User: How does this minibinder sit on its target, an XdhC family protein from an Acidobacteriota bacterium?

Starting design: PDELERIFGAPGFGSLSPRQARSFLAIVREELREAQDPSRHASPEAQRAHRRALRIQIRALERLA

Target: MSLLTHTEIFQEIERSRLENRKVAVATIVTTAGSTPQRTGAKLVVYEDGRMLGTVGGGCVEADVWAEARQALSENRSRLCRFTLRDDPDVPPDEEGMICGGEMEVFIEVWGGKA

Co-folded model of the target and the binder:
């Protein structure tokens, strides 16, 4: 699994501008504790709900995707904080799938004008 | 601060032609102008983060253009 480069991100932003569509770019900007991805990981979310890249998978990625969809609908950047504990009703598994960390994700909204 | 430089700065752009760098630079500059509007952000903190990231990217792209 490879992280998206800035070049790939900006190529998607260029395409979205040419198509007069918005795109959201979510970037992990701060982490604390154990997290599945590092700062700099990016997820691109399109208006139709497709995505490119990753910020770690699992439940947190679904939450980031949902926040990105909200940012797109409002045309507003967002700085979101996620706590990576699993469901408190489900004990951590011993294979190290425990995510006890926090991350801040910055969501930018680009495009929409030609 | 220096973490945002790592995340958004020059190393992430890799190899760009000067024409590509100028094209991306125009996009980022326009977004920075739009980012002045508080209504484009869910919070003042988001606005500060966005504007700072954009300025870092502009500096990187100016060196490549």
């Amino acid at each position: 699994m490879s992280l998206l480069t800035h070049t790939e991100i900006f190529q998607e932003i260029e395409r979205s501008r040419l198509e007069n569509r918005k795109v959201a770019v979510a970037t992990i900007v701060t982490t604390a504790g154990s997290t599945p991805q590092r700062t700099g990981a990016k997820l691109v979310v399109y208006e139709d709900g497709r995505m490119l890249g990753t910020v770690g998978g699992g439940c947190v990625e679904a939450d980031v995707w949902a926040e990105a969809r909200q940012a797109l609908s409002e045309n507003r950047s967002r700085l979101c904080r996620f706590t990576l504990r699993d469901d408190p009703d489900v004990p951590p598994d011993e294979e190290g799938m425990i995510c006890g960390g926090e991350m801040e994700v910055f969501i930018e909204v680009w495009g929409g004008k030609a | 601060p220096d973490e945002l430089e790592r995340i958004f700065g020059a190393p992430g752009f890799g190899s760009l032609s000067p024409r590509q760098a100028r094209s991306f630079l125009a996009i980022v500059r326009e977004e920075l102008r739009e980012a002045q509007d508080p209504s484009r952000h869910a919070s003042p903190e988001a606005q500060r983060a966005h504007r700072r990231a954009l300025r870092i990217q502009i500096r990187a792209l100016e060196r490549l253009a």

Advisor: Its first helix lies against target Thr27, Val29 and Thr39, and the following loop meets target His6. The other two helices cover target Phe10, Phe106 and Trp110, while their connecting loop pairs backbones with target Ser77. These structures are predictions, and every binding outcome is computed from them rather than measured.

User: Binder Phe24 rests on target Phe10, and binder Arg40 hydrogen-bonds to target Asn75, Ser77 and Val109. How does binding shift with Phe24→Arg and Arg40→Lys?

Advisor: Predicted binding hardly shifts, so the start remains the incumbent. Arg24 keeps target Phe10 and adds a salt bridge to target Glu14, while Lys40 retains only the backbone bond to Ser77. Gain and loss may cancel.

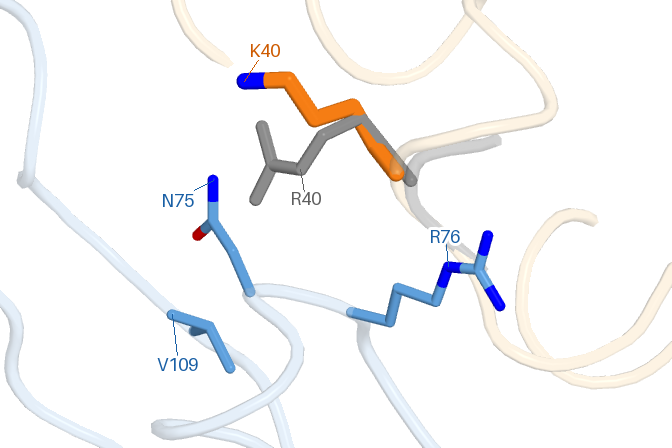
Arg40→Lys, old side chain gray and new orange, with target Asn75, Arg76 and Val109 in blue. These views use one predicted model apiece and draw its polar contacts as dashes; only those that persist from model to model count as bonds in the text.

User: Binder Glu3 hydrogen-bonds to target Thr39, and Phe8 touches target Thr27. Would Glu3→Gly, Phe8→Val and Arg40→Met strengthen binding?

Advisor: No, it is predicted to weaken greatly. No reliable pose emerges, and no single substitution can be blamed.

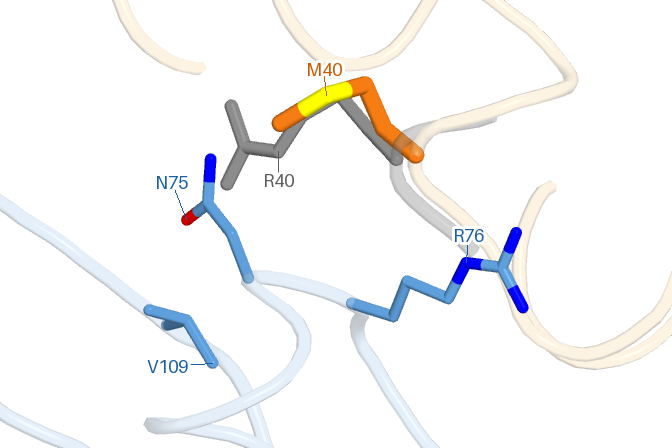
Arg40→Met overlaid on the earlier pose, near target Asn75, Arg76 and Val109.

User: Binder Ala42 pairs with target Ser77 and leans on target Arg78. Claim: Ala42→Tyr beats the incumbent. Agree or disagree?

Advisor: Disagree; modelled binding is far worse, with no dependable placement. The paired loop may lack room for a ring.

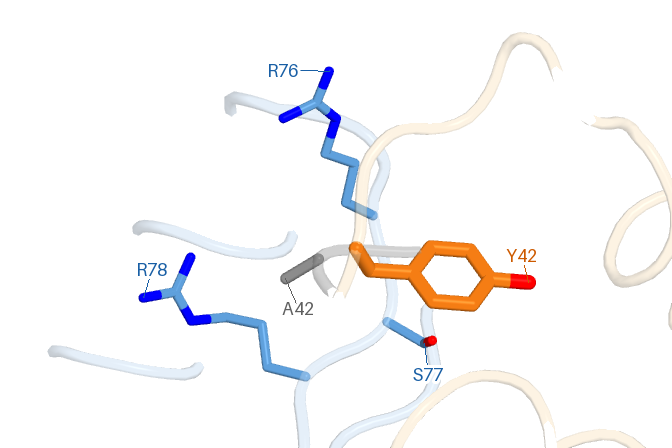
Ala42→Tyr overlaid on the earlier pose, near target Arg76, Ser77 and Arg78.

User: Binder Ile7 nestles against target Val29, Thr39 and Gly40, and Glu31 against target Trp110. What's the outcome of Ile7→Ser with Glu31→Leu?

Advisor: A predicted reduction. Ser7 hydrogen-bonds to the target backbone at Ile28 and Gly40, and Leu31 still touches Trp110. The new bonds may not repay the lost hydrophobic packing, though neither substitution is isolated.

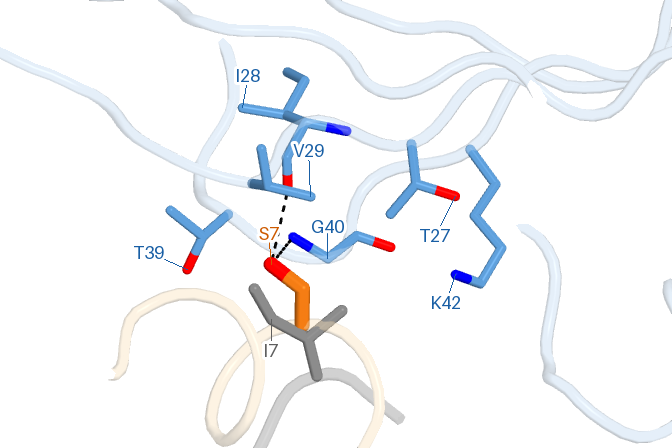
Ile7→Ser among target Ile28, Val29, Thr39 and Gly40.

User: Pick the word for Phe24→Tyr, at the ring touching target Phe10: stronger or weaker?

Advisor: Stronger, by prediction, making this the incumbent. Tyr24 keeps that contact, and binder Arg40 gains a hydrogen bond to target Asn75. The contacts don't explain how the hydroxyl helps.

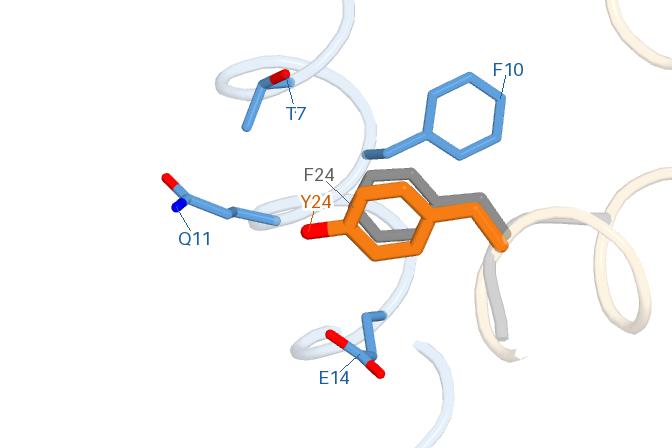
Phe24→Tyr beside target Thr7, Phe10, Gln11 and Glu14.

User: Binder Glu31 touches target Trp110, and Ala49 target Phe106. Will the target be bound less tightly after Glu31→Gln and Ala49→Thr?

Advisor: No, more tightly in the model, and both join Tyr24 in the incumbent. Both contacts persist, and Gln31 hydrogen-bonds to the backbone of target Val109. An amide can donate a bond where a carboxylate cannot, which may help, though Thr49 could contribute too.

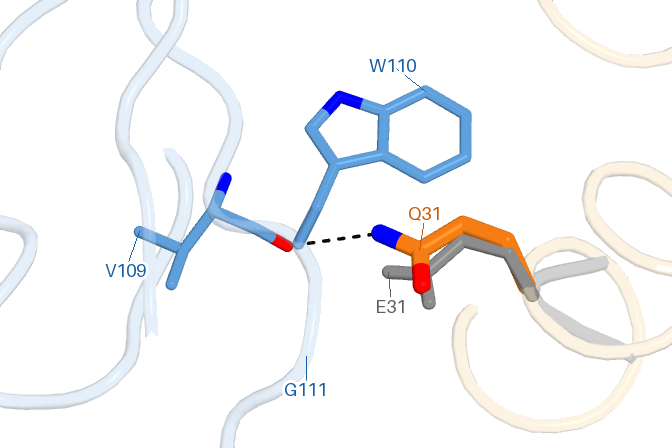
Glu31→Gln beside target Val109, Trp110 and Gly111.

User: Binder Glu3 bonds to target Thr39, and Phe13 lies against target His6 and Phe10. How do Glu3→Gln and Phe13→Ser shift binding?

Advisor: Sharply downward in the prediction, leaving no trustworthy pose. Losing the ring's packing is a plausible cause, but this round doesn't separate the two.

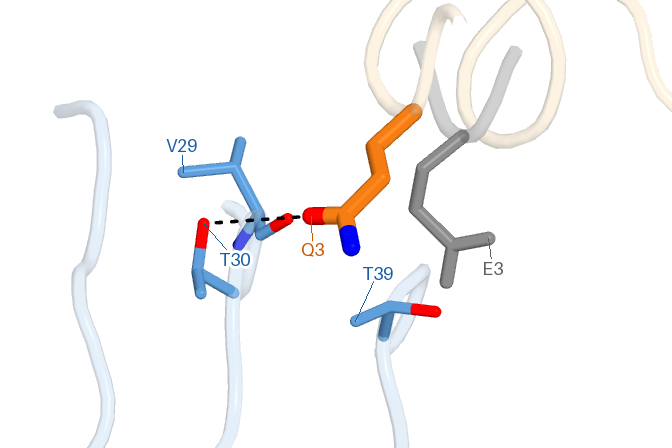
Glu3→Gln near target Val29, Thr30 and Thr39.

User: Binder His41 hydrogen-bonds to target Ser77, and Glu45 grazes target Leu79. Would His41→Ser and Glu45→His strengthen binding?

Advisor: No, it is expected to weaken greatly. The binder sits differently, and neither new residue holds a consistent contact. His41 may help anchor the loop, though it isn't changed alone.

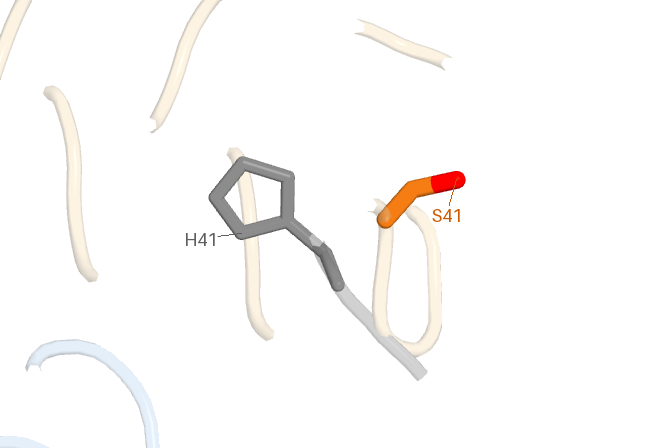
His41→Ser, with the old binder overlaid on the new pose and no target residue close enough to draw.

User: Binder Leu16 touches target Thr7, Ser23 bonds to target Glu14, and Arg40 to target Asn75 and Ser77. Claim: Leu16→Ser, Ser23→Lys and Arg40→Asp improve binding. Agree?

Advisor: Disagree; predicted binding is worse. Lys23 and Asp40 form salt bridges with target Glu14 and Lys113 respectively, but Ser16 only brushes Thr7 and the Asn75 bonds vanish. The charge pairs apparently fail to cover those losses.

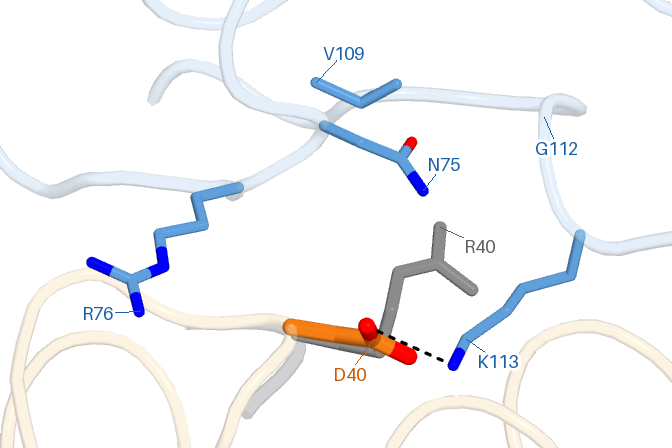
Arg40→Asp near target Asn75, Arg76 and Lys113.

User: What's the outcome of Phe8→Arg, replacing the ring on target Thr27?

Advisor: A large predicted reduction. Arg8 merely skims target His6, and binder Leu4 loses target Val29. A flexible, charged side chain probably seats this helix less well than a ring.

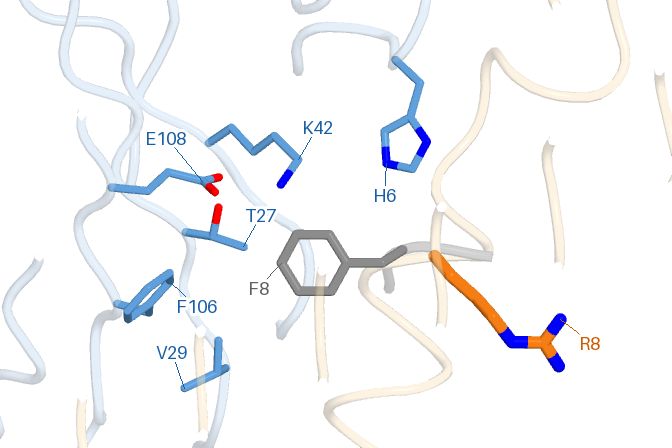
Phe8→Arg near target His6, Thr27 and Val29.

User: Binder His41 bonds to target Ser77, His50 touches target Phe106 and Glu108, and Leu54 meets target Trp110. With His41→Ala, His50→Ala and Leu54→Ala, stronger or weaker?

Advisor: Much weaker, as modelled. In a different pose, Ala41 has no stable partner, while Ala50 and Ala54 lie by target His6. Trimming all three probably removes too much support.

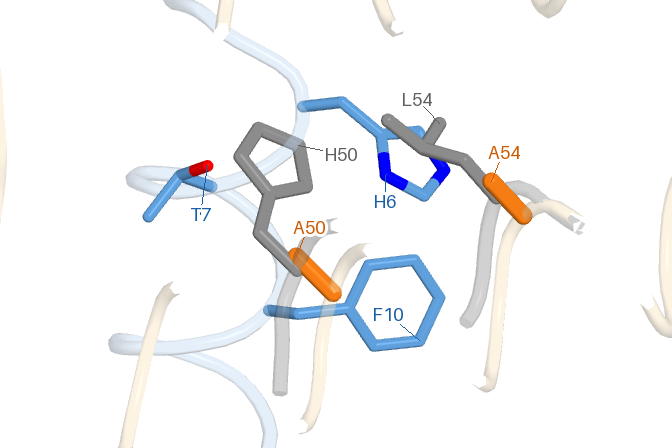
His50→Ala and Leu54→Ala near target His6, Thr7 and Phe10, with the old binder overlaid on the new pose.

User: Binder Gly12 pairs backbones with target His6, and Gln31 engages target Val109 and Trp110. Will Gly12→Asn and Gln31→Trp loosen binding?

Advisor: Yes, predicted binding is far looser, with no convincing pose. Either larger side chain might crowd its site.

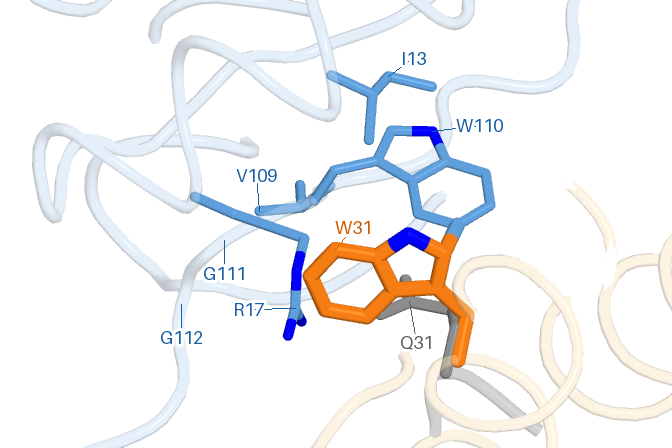
Gln31→Trp near target Arg17, Val109 and Trp110.

User: From those same contacts, how does binding shift with Gly12→Asn and Gln31→Asp?

Advisor: Computed binding drops steeply. The pose moves: Asn12 grazes target Ser77 and Phe106, while Asp31 touches target His6 and forms a salt bridge with target Lys42. Asn12 is a suspect in both rounds, but is never tried alone.

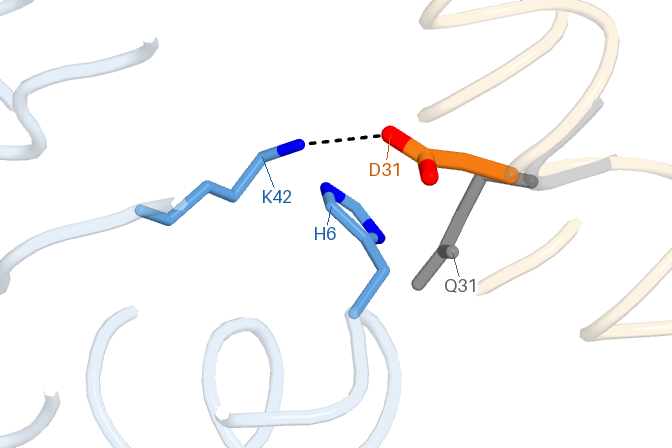
Gln31→Asp near target His6 and Lys42, with the old binder overlaid on the new pose.

User: Binder Phe8 touches target Thr27, Ile27 target Arg17 and Trp110, and Val28 target Phe10. Would Phe8→Tyr, Ile27→Val and Val28→Phe strengthen binding?

Advisor: No, it is predicted to stay about the same, and the incumbent stands. Those contacts survive, Tyr8 adds a hydrogen bond to target Thr27, and Phe28 reaches target Trp110. Preserved packing may explain the tolerance.

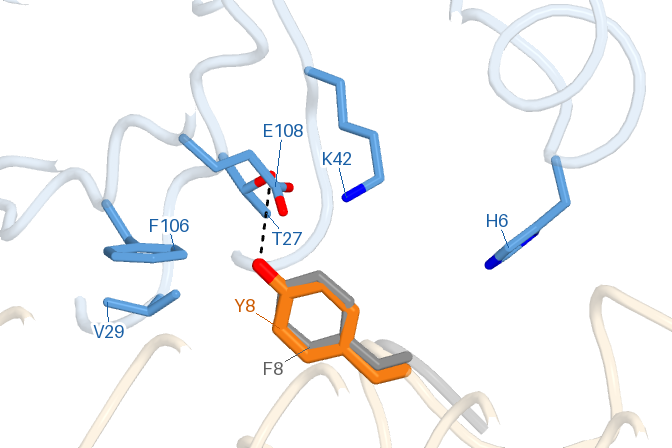
Phe8→Tyr near target His6, Thr27 and Val29.

User: Binder Gln31 engages target Val109 and Trp110, His50 target Phe106 and Glu108, and Gln57 target Phe10. Claim: Gln31→Arg, His50→Ala and Gln57→Phe beat the incumbent. Agree?

Advisor: Agree, modelled binding is better, and all three carry forward. Arg31 keeps both partners and adds a salt bridge to target Glu108, Ala50 retains only Phe106, and Phe57 covers target His6 and Phe10. Charge pairing and aromatic packing may both contribute.

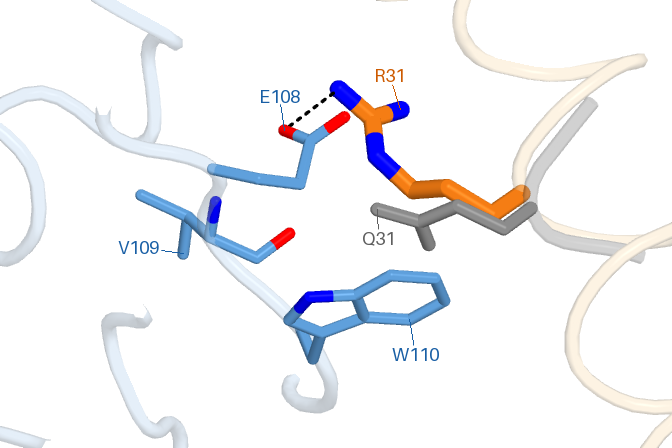
Gln31→Arg beside target Glu108, Val109 and Trp110.

User: Binder Thr49 rests on target Phe106. What's the outcome of Thr49→Val?

Advisor: No meaningful predicted shift, so Thr49 stays. The similarly shaped valine keeps Phe106 and adds target Leu79, suggesting the hydroxyl matters little.

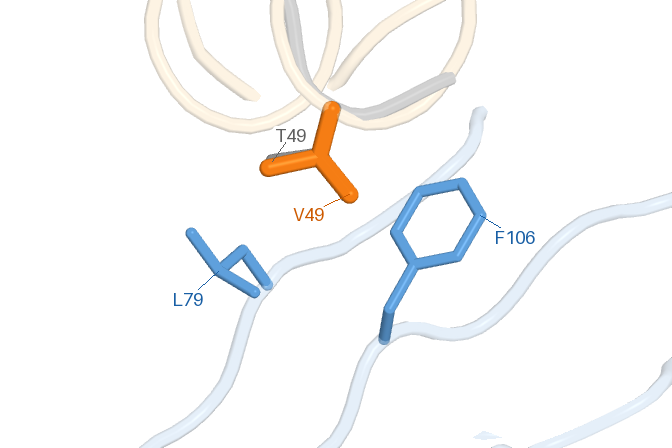
Thr49→Val beside target Leu79 and Phe106.

User: Binder Gly12 pairs backbones with target His6. Is binding with Gly12→Ser stronger or weaker?

Advisor: Neither; it is computed as about equal, so Gly12 stays. Ser12 keeps the pairing and adds a hydrogen bond and packing with His6, but binder Ile7, Phe8 and Gly9 lose their backbone bonds to it, perhaps an even trade.

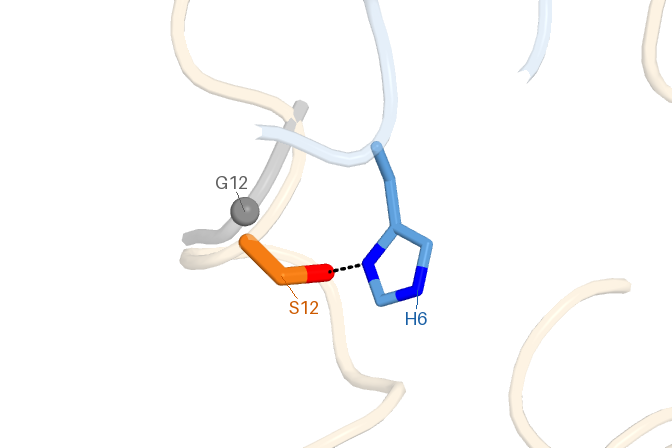
Gly12→Ser beside target His6.

User: Which design comes out best?

Advisor: The one carrying Phe24→Tyr, Glu31→Arg, Ala49→Thr, His50→Ala and Gln57→Phe. It is predicted to bind far better than the start, with a confidently modelled interface.

Final design: PDELERIFGAPGFGSLSPRQARSYLAIVRERLREAQDPSRHASPEAQRTARRALRIFIRALERLA

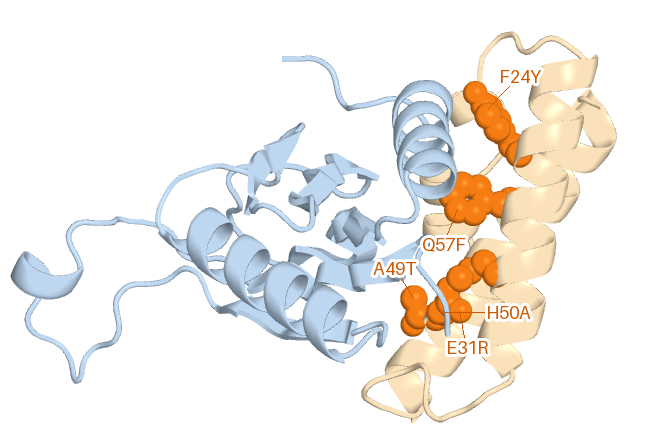
The final complex, target pale blue and binder pale orange, with side chains that differ from the start as orange spheres.

User: What does this target want from a binder?

Advisor: The predictions favor aromatic rings at binder positions 13, 24 and 57 around target Phe10, and arginine at 31 to reach target Glu108, Val109 and Trp110. Among the gains, only Tyr24 is isolated. They also favor hydrophobic Ile7 and a ring at binder position 8 over target Val29 and Thr27. Modest side chains at binder 49 and 50 suffice against target Phe106, with Leu54 kept on target Trp110. Along target Asn75 and Ser77, the preferred binder loop keeps Arg40, His41 and a small Ala42.

The clearest predicted liabilities are bulky tyrosine at binder position 42 and charged arginine at 8. Combined substitutions also caution against Asn12 and against trading the binder's hydrophobic contacts for serine, even when new hydrogen bonds or salt bridges appear.